# Minibinder design against phosphoheptose isomerase

This site on phosphoheptose isomerase from Pseudomonadota posed a mixed chemical problem. Exposed leucines and a phenylalanine lay beside acidic side chains, a proline-containing loop and a glycine-rich tail that offered little but backbone. An 82-residue helical minibinder had to cover the greasy parts without leaving buried polar groups unpartnered.

All structures, gains and losses described here were computed, not measured.

Target sequence: MNEQHTTHLAENHFQSSAAVFASASKLLPPAIAAATQLCCDALLNGKKILTCGNGGSSGDAMHLSSELVNRYKMERPGLPAIALTTDNFILTSIANDYDYERVFARQVQALGQEGDILFAISTSGQSANIVRAVQTAIERDMTVIALSGRDGGQFPDQLRAGVDVEVRAPSDVTARIQEVHLVCIHAICDAIDETLFGGGG

Starting binder: MTEDEALLRAFQLFFTRRKIRFYLRKAREWERESDPDSRSGRLARRMRSIVERARAARRAGDEAAQIAAMRDWDAFRREMMQ

A model of the two together, with the target as the first chain:
């Protein structure tokens, strides 16, 4: 493998990403707007946003919570969000005492209140601990916003039409899906700030 | 529609009891945590003042005060975006 091959490999990543973003820019904005409205309604009612995800999607969950608690860009008061991916004492104790499938669901059970948002991030929609967290959120009368990809996995069957929102990245490639998810997170945070604190006229 | 009529309609759509409660709570929290001489402290104080006037204007049914509060809110929101 030579330097020319790795240069072309890198170029292909950007070219593939650009193609997926071209598709996403046409497909996703209505779902992003719906997700924004759900978040704003919950926040106006004194509710909070819980976020979860595995691997790189754990980072996306923390990214989202940080932009709400602190800020995306607009200087404004902090908004209530908690990433369920950060406390290794909680994660390791649940995994040790029960199983890894429950690591988010148990936290949703303990922390989730009616009207809260669960923001569930899974590129496949098949991760058992995400599927279980979504089930638990629904049982607690929370609203679910799911960031997904591929065919949405279990989310089309789990999510309640007219209540929950799925934002499905138009790709089968995990890396491309996660790139789209980060843009969705930025767009949702920006739109929450604009809706709640911005937008003159 | 006149500017005043548009502002009054905007006030009535925006400054519901729920939104007044949310914004007043957030403004007070933000004011407490901010240096009063900072940009955030000035914005928080301005936000609280406007929302308090909006609440009073809504309670009183005072359309002129509602228009004034909405005009000030629009100016505040433009500054927030800077």
């Amino acid at each position: 493998m030579n330097e020319q091959h790795t240069t072309h490999l890198a170029e292909n990543h950007f070219q593939s990403s650009a193609a997926v973003f071209a598709s996403a820019s046409k497909l996703l904005p209505p779902a992003i707007a719906a997700a924004t409205q759900l978040c704003c309604d919950a926040l106006l009612n004194g509710k909070k946003i819980l976020t979860c995800g595995n691997g790189g999607s754990s980072g996306d969950a923390m990214h989202l919570s940080s932009e709400l608690v602190n800020r995306y860009k607009m200087e404004r008061p902090g908004l209530p969000a908690i990433a369920l991916t950060t406390d290794n004492f909680i994660l390791t104790s649940i995994a040790n005492d029960y199983d890894y499938e429950r690591v988010f669901a148990r936290q949703v059970q303990a922390l989730g209140q009616e009207g809260d948002i669960l923001f569930a991030i899974s590129t496949s929609g098949q991760s058992a601990n995400i599927v279980r967290a979504v089930q638990t959120a629904i049982e607690r009368d929370m609203t679910v916003i799911a960031l997904s990809g591929r065919d949405g996995g279990q989310f089309p069957d789990q999510l309640r039409a007219g209540v929950d929102v799925e934002v499905r990245a138009p790709s089968d490639v995990t890396a491309r899906i996660q790139e789209v998810h980060l843009v969705c997170i930025h767009a949702i945070c920006d739109a929450i700030d604009e809706t709640l604190f911005g937008g003159g006229g | 529609m006149t500017e005043d009529e548009a502002l009054l309609r905007a006030f009535q759509l925006f400054f519901t009891r729920r939104k007044i409660r949310f914004y007043l709570r957030k403004a007070r929290e933000w004011e407490r945590e901010s240096d009063p001489d900072s940009r955030s402290g000035r914005l928080a104080r301005r936000m609280r003042s406007i929302v308090e006037r909006a609440r009073a204007a809504r309670r009183a049914g005072d359309e002129a005060a509602q228009i004034a509060a909405m005009r000030d809110w629009d100016a505040f929101r433009r500054e927030m975006m800077q």

Each step altered the best design so far and was compared with it. Substitutions always refer to the binder, and the residues they touched belong to the target.

## Step 1: Y23F + W30Y + R39E

On helix 2, Tyr23 lay against target Leu196 and Phe197, hydrogen bonding to the Leu196 backbone, while Trp30 covered Glu75, Arg76 and Pro77. Arg39, on helix 3, formed a salt bridge with Glu75.

These substitutions made for a far worse predicted binder, with no reliable placement on the target. Putting a carboxylate opposite Glu75 may have turned attraction into repulsion, although both aromatic changes could have contributed.

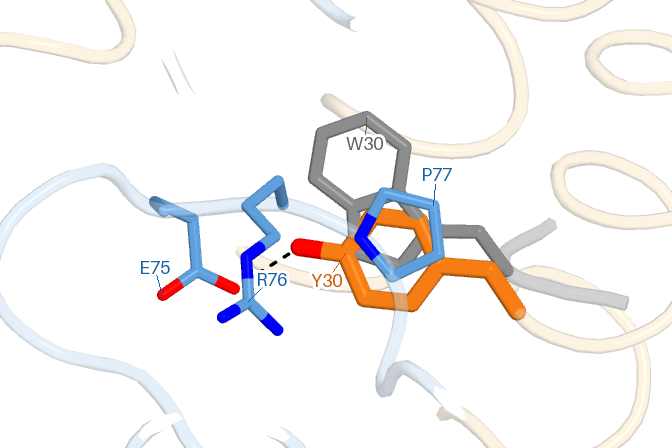
W30Y beside target Glu75, Arg76 and Pro77, with the old side chain gray, the new one orange and target residues blue. Dashes in these pictures mark polar contacts in a single prediction; a bond that most other predictions lack is treated as absent in the text.

## Step 2: W73V + R77S

On helix 4, Trp73 grazed target Leu196, and Arg77 lay along Gly198 and Gly199, hydrogen bonding to the Gly198 backbone.

The pair was predicted to reduce affinity sharply. Ser77 found backbone hydrogen bonds at Phe197 and Gly199, but Val73 only brushed Gly199, and binder Phe22 lost contact with Phe197. The smaller side chains probably supported the interface less well.

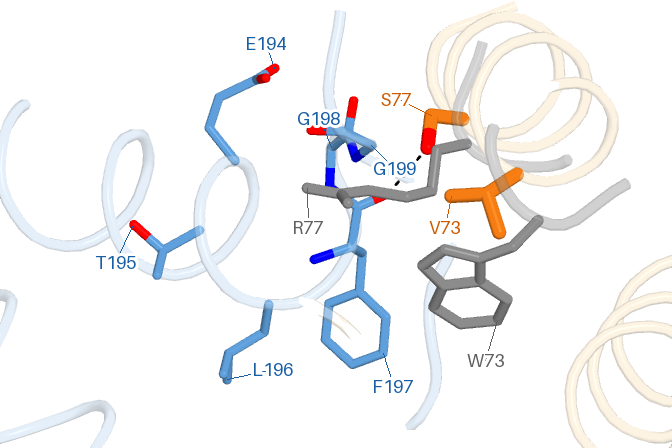
R77S and W73V near target Glu194 through Gly199.

## Step 3: K26V + M80R + M81R

Lys26, on helix 2, rested on target Pro77 and hydrogen bonded to the Gly78 backbone. On helix 4, Met80 touched Met74, Arg76 and Phe197, and Met81 touched Glu194 and Gly198.

This variant's modelled hold was looser. Arg81 gained a salt bridge to Glu194 and a bond to the Gly199 backbone, but these apparently did not repay the losses: the Gly78 bond, position 80's contact with Arg76, and binder Arg39's salt bridge.

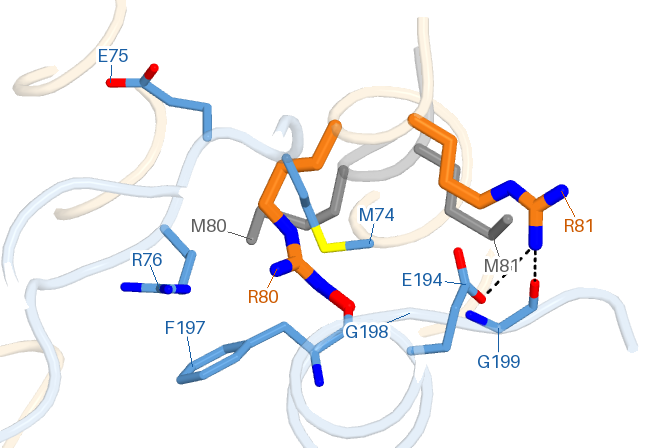
M80R and M81R with target Met74, Arg76, Glu194 and Phe197.

## Step 4: R55E + F76L

Neither Arg55, on helix 3, nor Phe76, on helix 4, touched the target consistently.

Predicted binding was impaired. The replacements also stayed clear of the target, yet binder Arg77 lost its Gly198 hydrogen bond while other contacts appeared. Direct contacts did not explain the result.

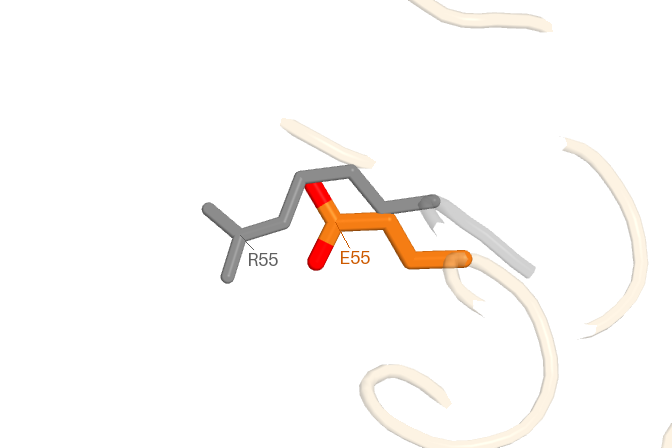
R55E, with no target residue close enough to draw.

## Step 5: K19A + R25E + D74E

On helix 2, Lys19 leaned on target Leu44 and Arg25 skimmed Gly46. Asp74, on helix 4, had no lasting contact.

The combination strengthened the computed interaction and was carried forward. Ala19 hardly reached Leu44, and neither glutamate engaged the target. Binder Arg77 gained a bond to the Thr195 backbone and left Gly199, but the cause of the improvement was unclear.

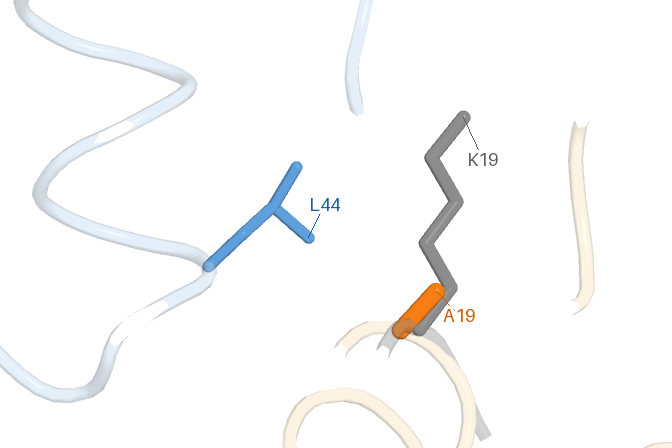
K19A beside target Leu44.

## Step 6: K26R + M47L + R77E

Lys26 bridged target Pro77 and Gly78, and Met47, on helix 3, touched Phe197. Arg77 hydrogen bonded to the backbone of Glu194, Thr195 and Gly198.

The result was a much poorer predicted binder, without a dependable bound structure. Glutamate cannot donate hydrogen bonds to backbone carbonyls and may have repelled Glu194, making R77E a plausible but unisolated cause.

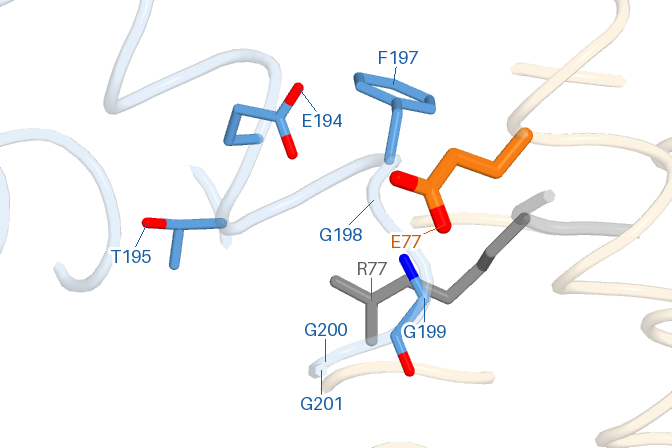
R77E near target Glu194, Thr195 and Phe197 through Gly201.

## Step 7: K26Q + M81R

Lys26 still contacted target Pro77 and Gly78, while Met81 lay against Glu194 and Gly198.

Affinity was predicted to fall. Gln26 kept Pro77 but lost the Gly78 bond, and Arg81 exchanged methionine's packing for a Glu194 salt bridge. Ion pairs must repay the cost of shedding water, and this one may have added little.

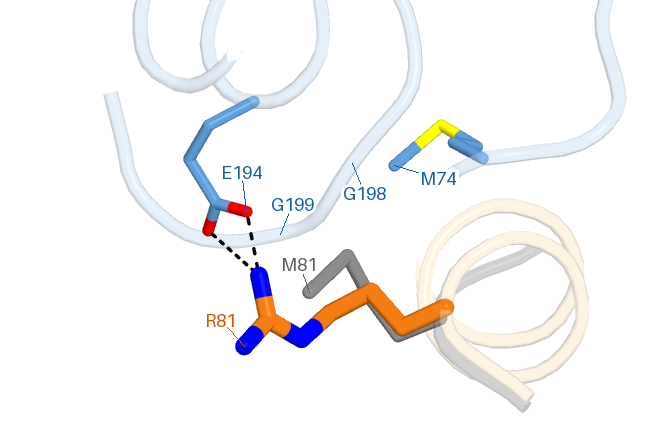
M81R with target Met74, Glu194, Gly198 and Gly199.

## Step 8: Y23L + E74Y

Tyr23 touched target Leu196 and Phe197 and bonded to the Leu196 backbone. Glu74 had no regular partner.

The modelled grip was firmer, and both substitutions were kept. Leu23 retained only Phe197, while Tyr74 lay over Gly199 and Gly201 and hydrogen bonded to the Gly199 backbone. Binder Phe14, on helix 1, now reached Leu196, Phe197 and Gly199. Glycine leaves its backbone accessible to flat rings, and the added coverage probably outweighed the lost bonds, including Lys26's to Gly78.

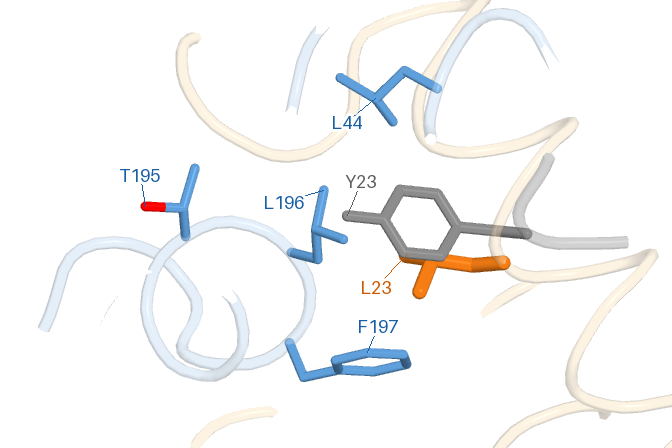
Y23L among target Leu44, Thr195, Leu196 and Phe197.

## Step 9: A19K + F76L

Ala19 scarcely touched target Leu44, and Phe76 remained outside the interface.

Computed binding improved, and this became the best design so far. The restored Lys19 lay across Leu44 and Leu196 and bonded to the Thr195 backbone, while Leu76 made no steady contact. Lysine's greasy stem and polar tip seemed to suit the site. However, its removal had accompanied a gain in step 5, and F76L a loss in step 4, so context probably mattered.

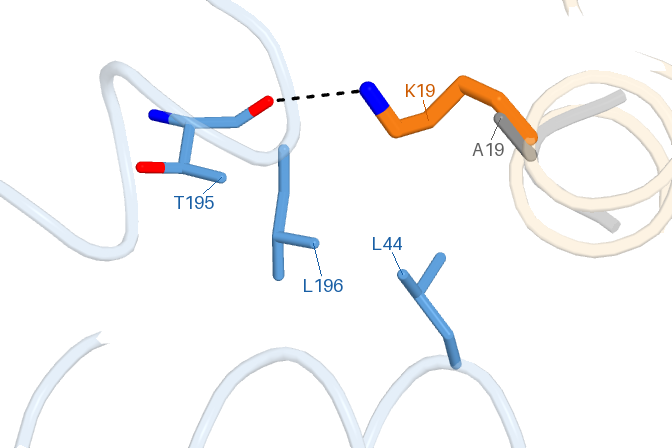
A19K with target Leu44, Thr195 and Leu196.

## Step 10: K26L + M47D

Lys26 rested on target Pro77, and Met47 on Pro77 and Phe197.

These changes greatly weakened the predicted interaction. Leu26 reached both residues, but Asp47 only grazed Pro77, and binder Met80 lost Phe197. A short, charged side chain was probably a poor match for this nonpolar surface.

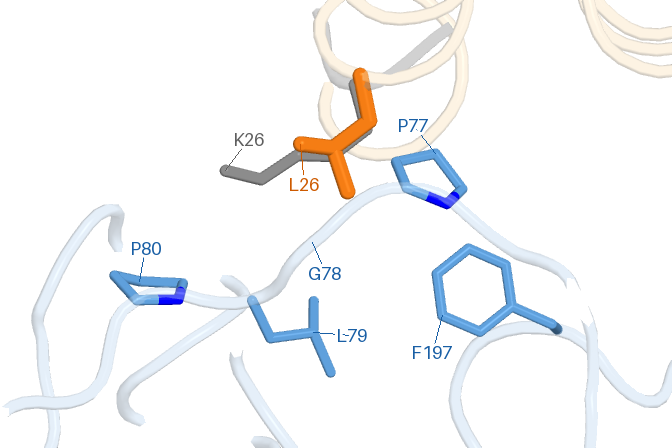
K26L near target Pro77 through Pro80 and Phe197.

## Step 11: F22M + L23F + R77L

Phe22, on helix 2, sat among target Leu43, Leu44, Leu196 and Phe197, with Leu23 also on Phe197. Arg77 now paired with Glu194 and bonded to the Gly198 backbone.

The variant was a far worse predicted binder, and no trustworthy complex emerged. Reshaping the hydrophobic center while removing a polar anchor may have been too disruptive.

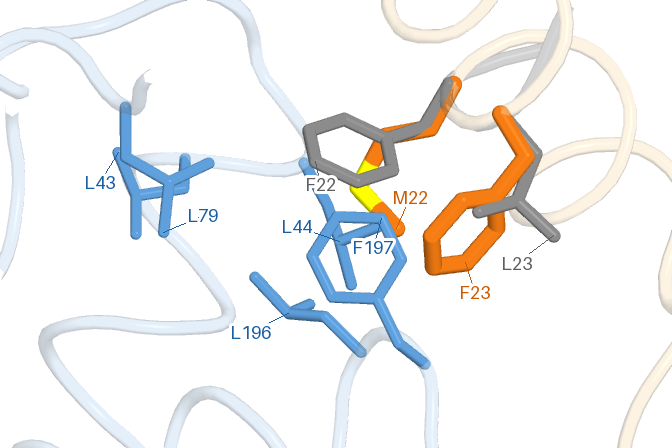
F22M and L23F, laid onto the earlier design's pose, with target Leu43, Leu44, Leu196 and Phe197.

## Step 12: F14V + F22L + Y74F

Phe14 touched target Leu196, Phe197 and Gly199, and Phe22 occupied the hydrophobic center. Tyr74 covered Gly199 and Gly201.

Expected affinity dropped steeply. Val14 kept only Gly199, Leu22 lost Leu43 and Phe197, and Phe74, lacking a hydroxyl, lost the Gly199 hydrogen bond. Smaller hydrophobic side chains apparently could not span the patch.

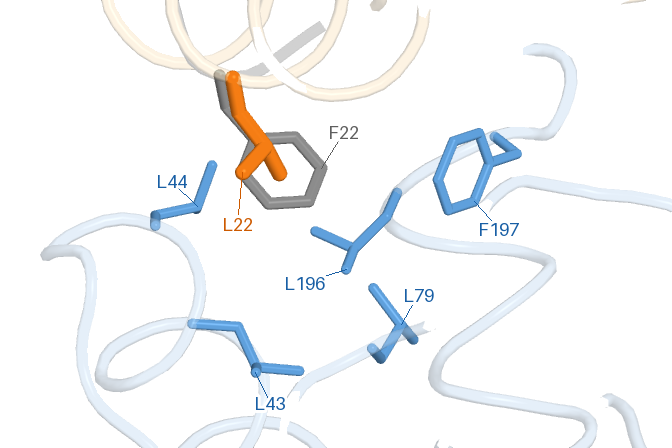
F22L among target Leu43, Leu44, Leu196 and Phe197.

## Step 13: K19V + M70N + W73L

Lys19 contacted target Leu44, Thr195 and Leu196. On helix 4, Met70 touched Gly199, and Trp73 lay against Phe197 and bonded to its backbone.

The predicted hold loosened. Val19 retained just Leu44, while Asn70 and Leu73 made only glancing contacts. Reduced reach and the loss of hydrogen bond donors at 19 and 73 were likely costs.

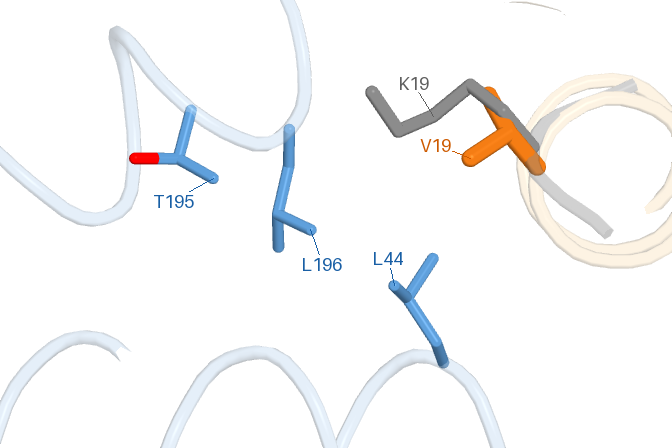
K19V with target Leu44, Thr195 and Leu196.

## Step 14: K26L + R77V

Lys26 touched target Pro77, and Arg77 engaged Glu194 and Gly198.

Modelled binding suffered. Leu26 again added Phe197, but binder Phe22 lost it, and Val77 touched Gly198 without a salt bridge or hydrogen bond. The milder decline than in step 10, which shared K26L, suggested that M47D cost more than R77V.

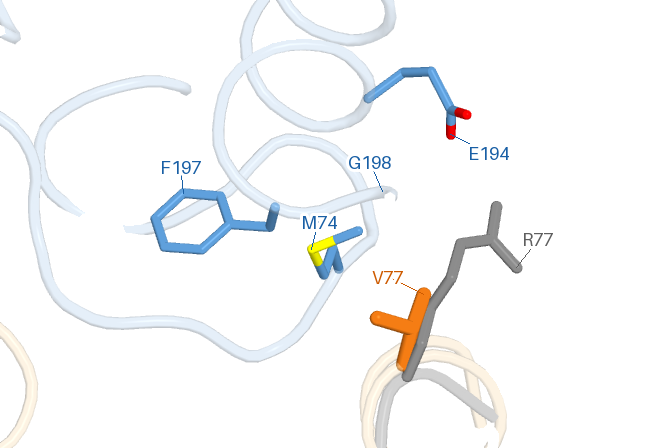
R77V with target Met74, Glu194, Phe197 and Gly198.

## Step 15: Y74R + M81R

Tyr74 lay on target Gly199 and Gly201, and Met81 now touched Lys73 and Met74.

The pair weakened the computed interaction. Arg81 formed salt bridges with Asp190 and Glu194, but Arg74 merely skimmed the glycines. The new ion pairs apparently could not replace tyrosine's ring and hydrogen bond.

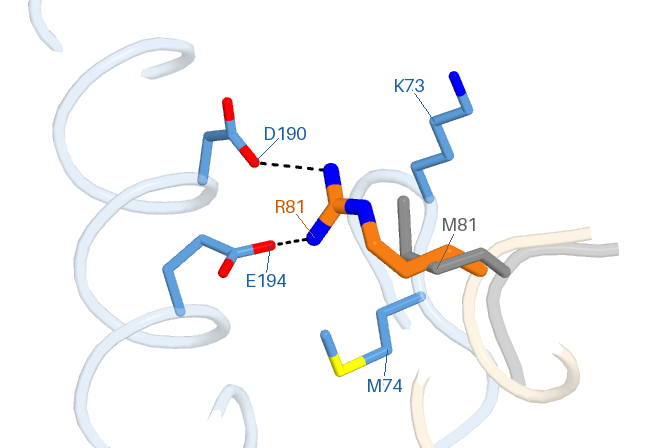
M81R with target Lys73, Met74, Asp190 and Glu194.

## Step 16: L23M + R77Q

Leu23 rested against target Phe197, and Arg77 held Glu194 and Gly198.

This made for a poorer predicted binder. Met23 left Phe197 and hardly touched Leu196, while Gln77 kept only its packing on Gly198. Neutral, shorter glutamine seemed unable to do arginine's job, though the lost Phe197 contact may also have counted.

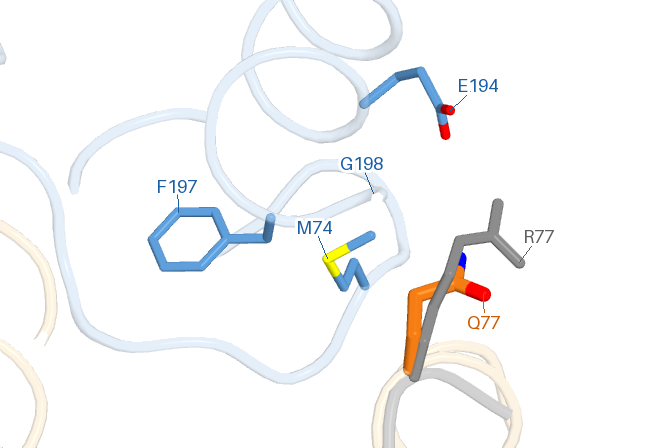
R77Q with target Met74, Glu194, Phe197 and Gly198.

## Step 17: R39Q + W73R

Arg39 paired with target Glu75, and Trp73 both touched and hydrogen bonded to Phe197.

Predicted affinity declined. Gln39 made no persistent contact. Arg73 bonded to the backbone of Phe197 and Gly198 but lost the ring packing, and binder Met70 and Tyr74 left Gly199. The lost salt bridge and the disturbed tail contacts were both plausible causes.

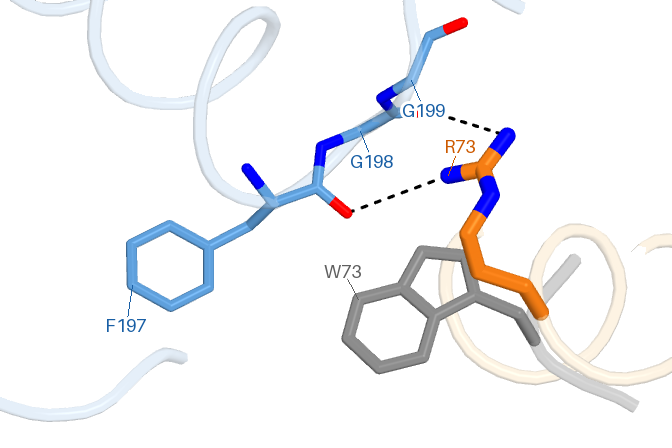
W73R with target Phe197, Gly198 and Gly199.

## The overall best design

The step 9 design was the best overall, predicted to bind far better than the start, with a confidently modelled interface. It carried Y23L + R25E + D74Y + F76L, with Lys19 restored.

Final binder: MTEDEALLRAFQLFFTRRKIRFLLEKAREWERESDPDSRSGRLARRMRSIVERARAARRAGDEAAQIAAMRDWYALRREMMQ

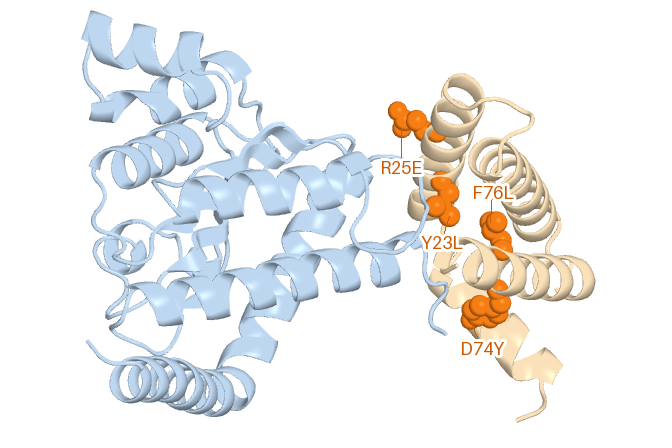
The final complex, with the target pale blue, the binder pale orange and side chains that differ from the start as orange spheres.

## What the predictions favored

Because substitutions always came in groups, these preferences are inferences. The target's patch of Leu43, Leu44, Leu196 and Phe197 favored broad nonpolar coverage from binder Phe14 and Phe22, supported by Leu23, Met47 and Met80. The target's Glu75 to Pro77 loop was covered by binder Trp30 and Lys26. Along Phe197 and the glycine tail, the predictions favored rings that also donate hydrogen bonds, as binder Trp73 and Tyr74 did.

Long basic side chains suited the polar edges: binder Arg18 at target Asp41 and Asn45, Arg39 at Glu75, Arg77 at Glu194 and Gly198, and, in the final context, Lys19 at Thr195.

The predictions argued against shrinking the aromatic residues or placing acids at binder positions 39, 47 and 77. Every variant that replaced Lys26 or Arg77 fared worse, as did every one carrying Arg81 despite its new salt bridges, so added ion pairs seemed a poor trade for existing packing and backbone hydrogen bonds.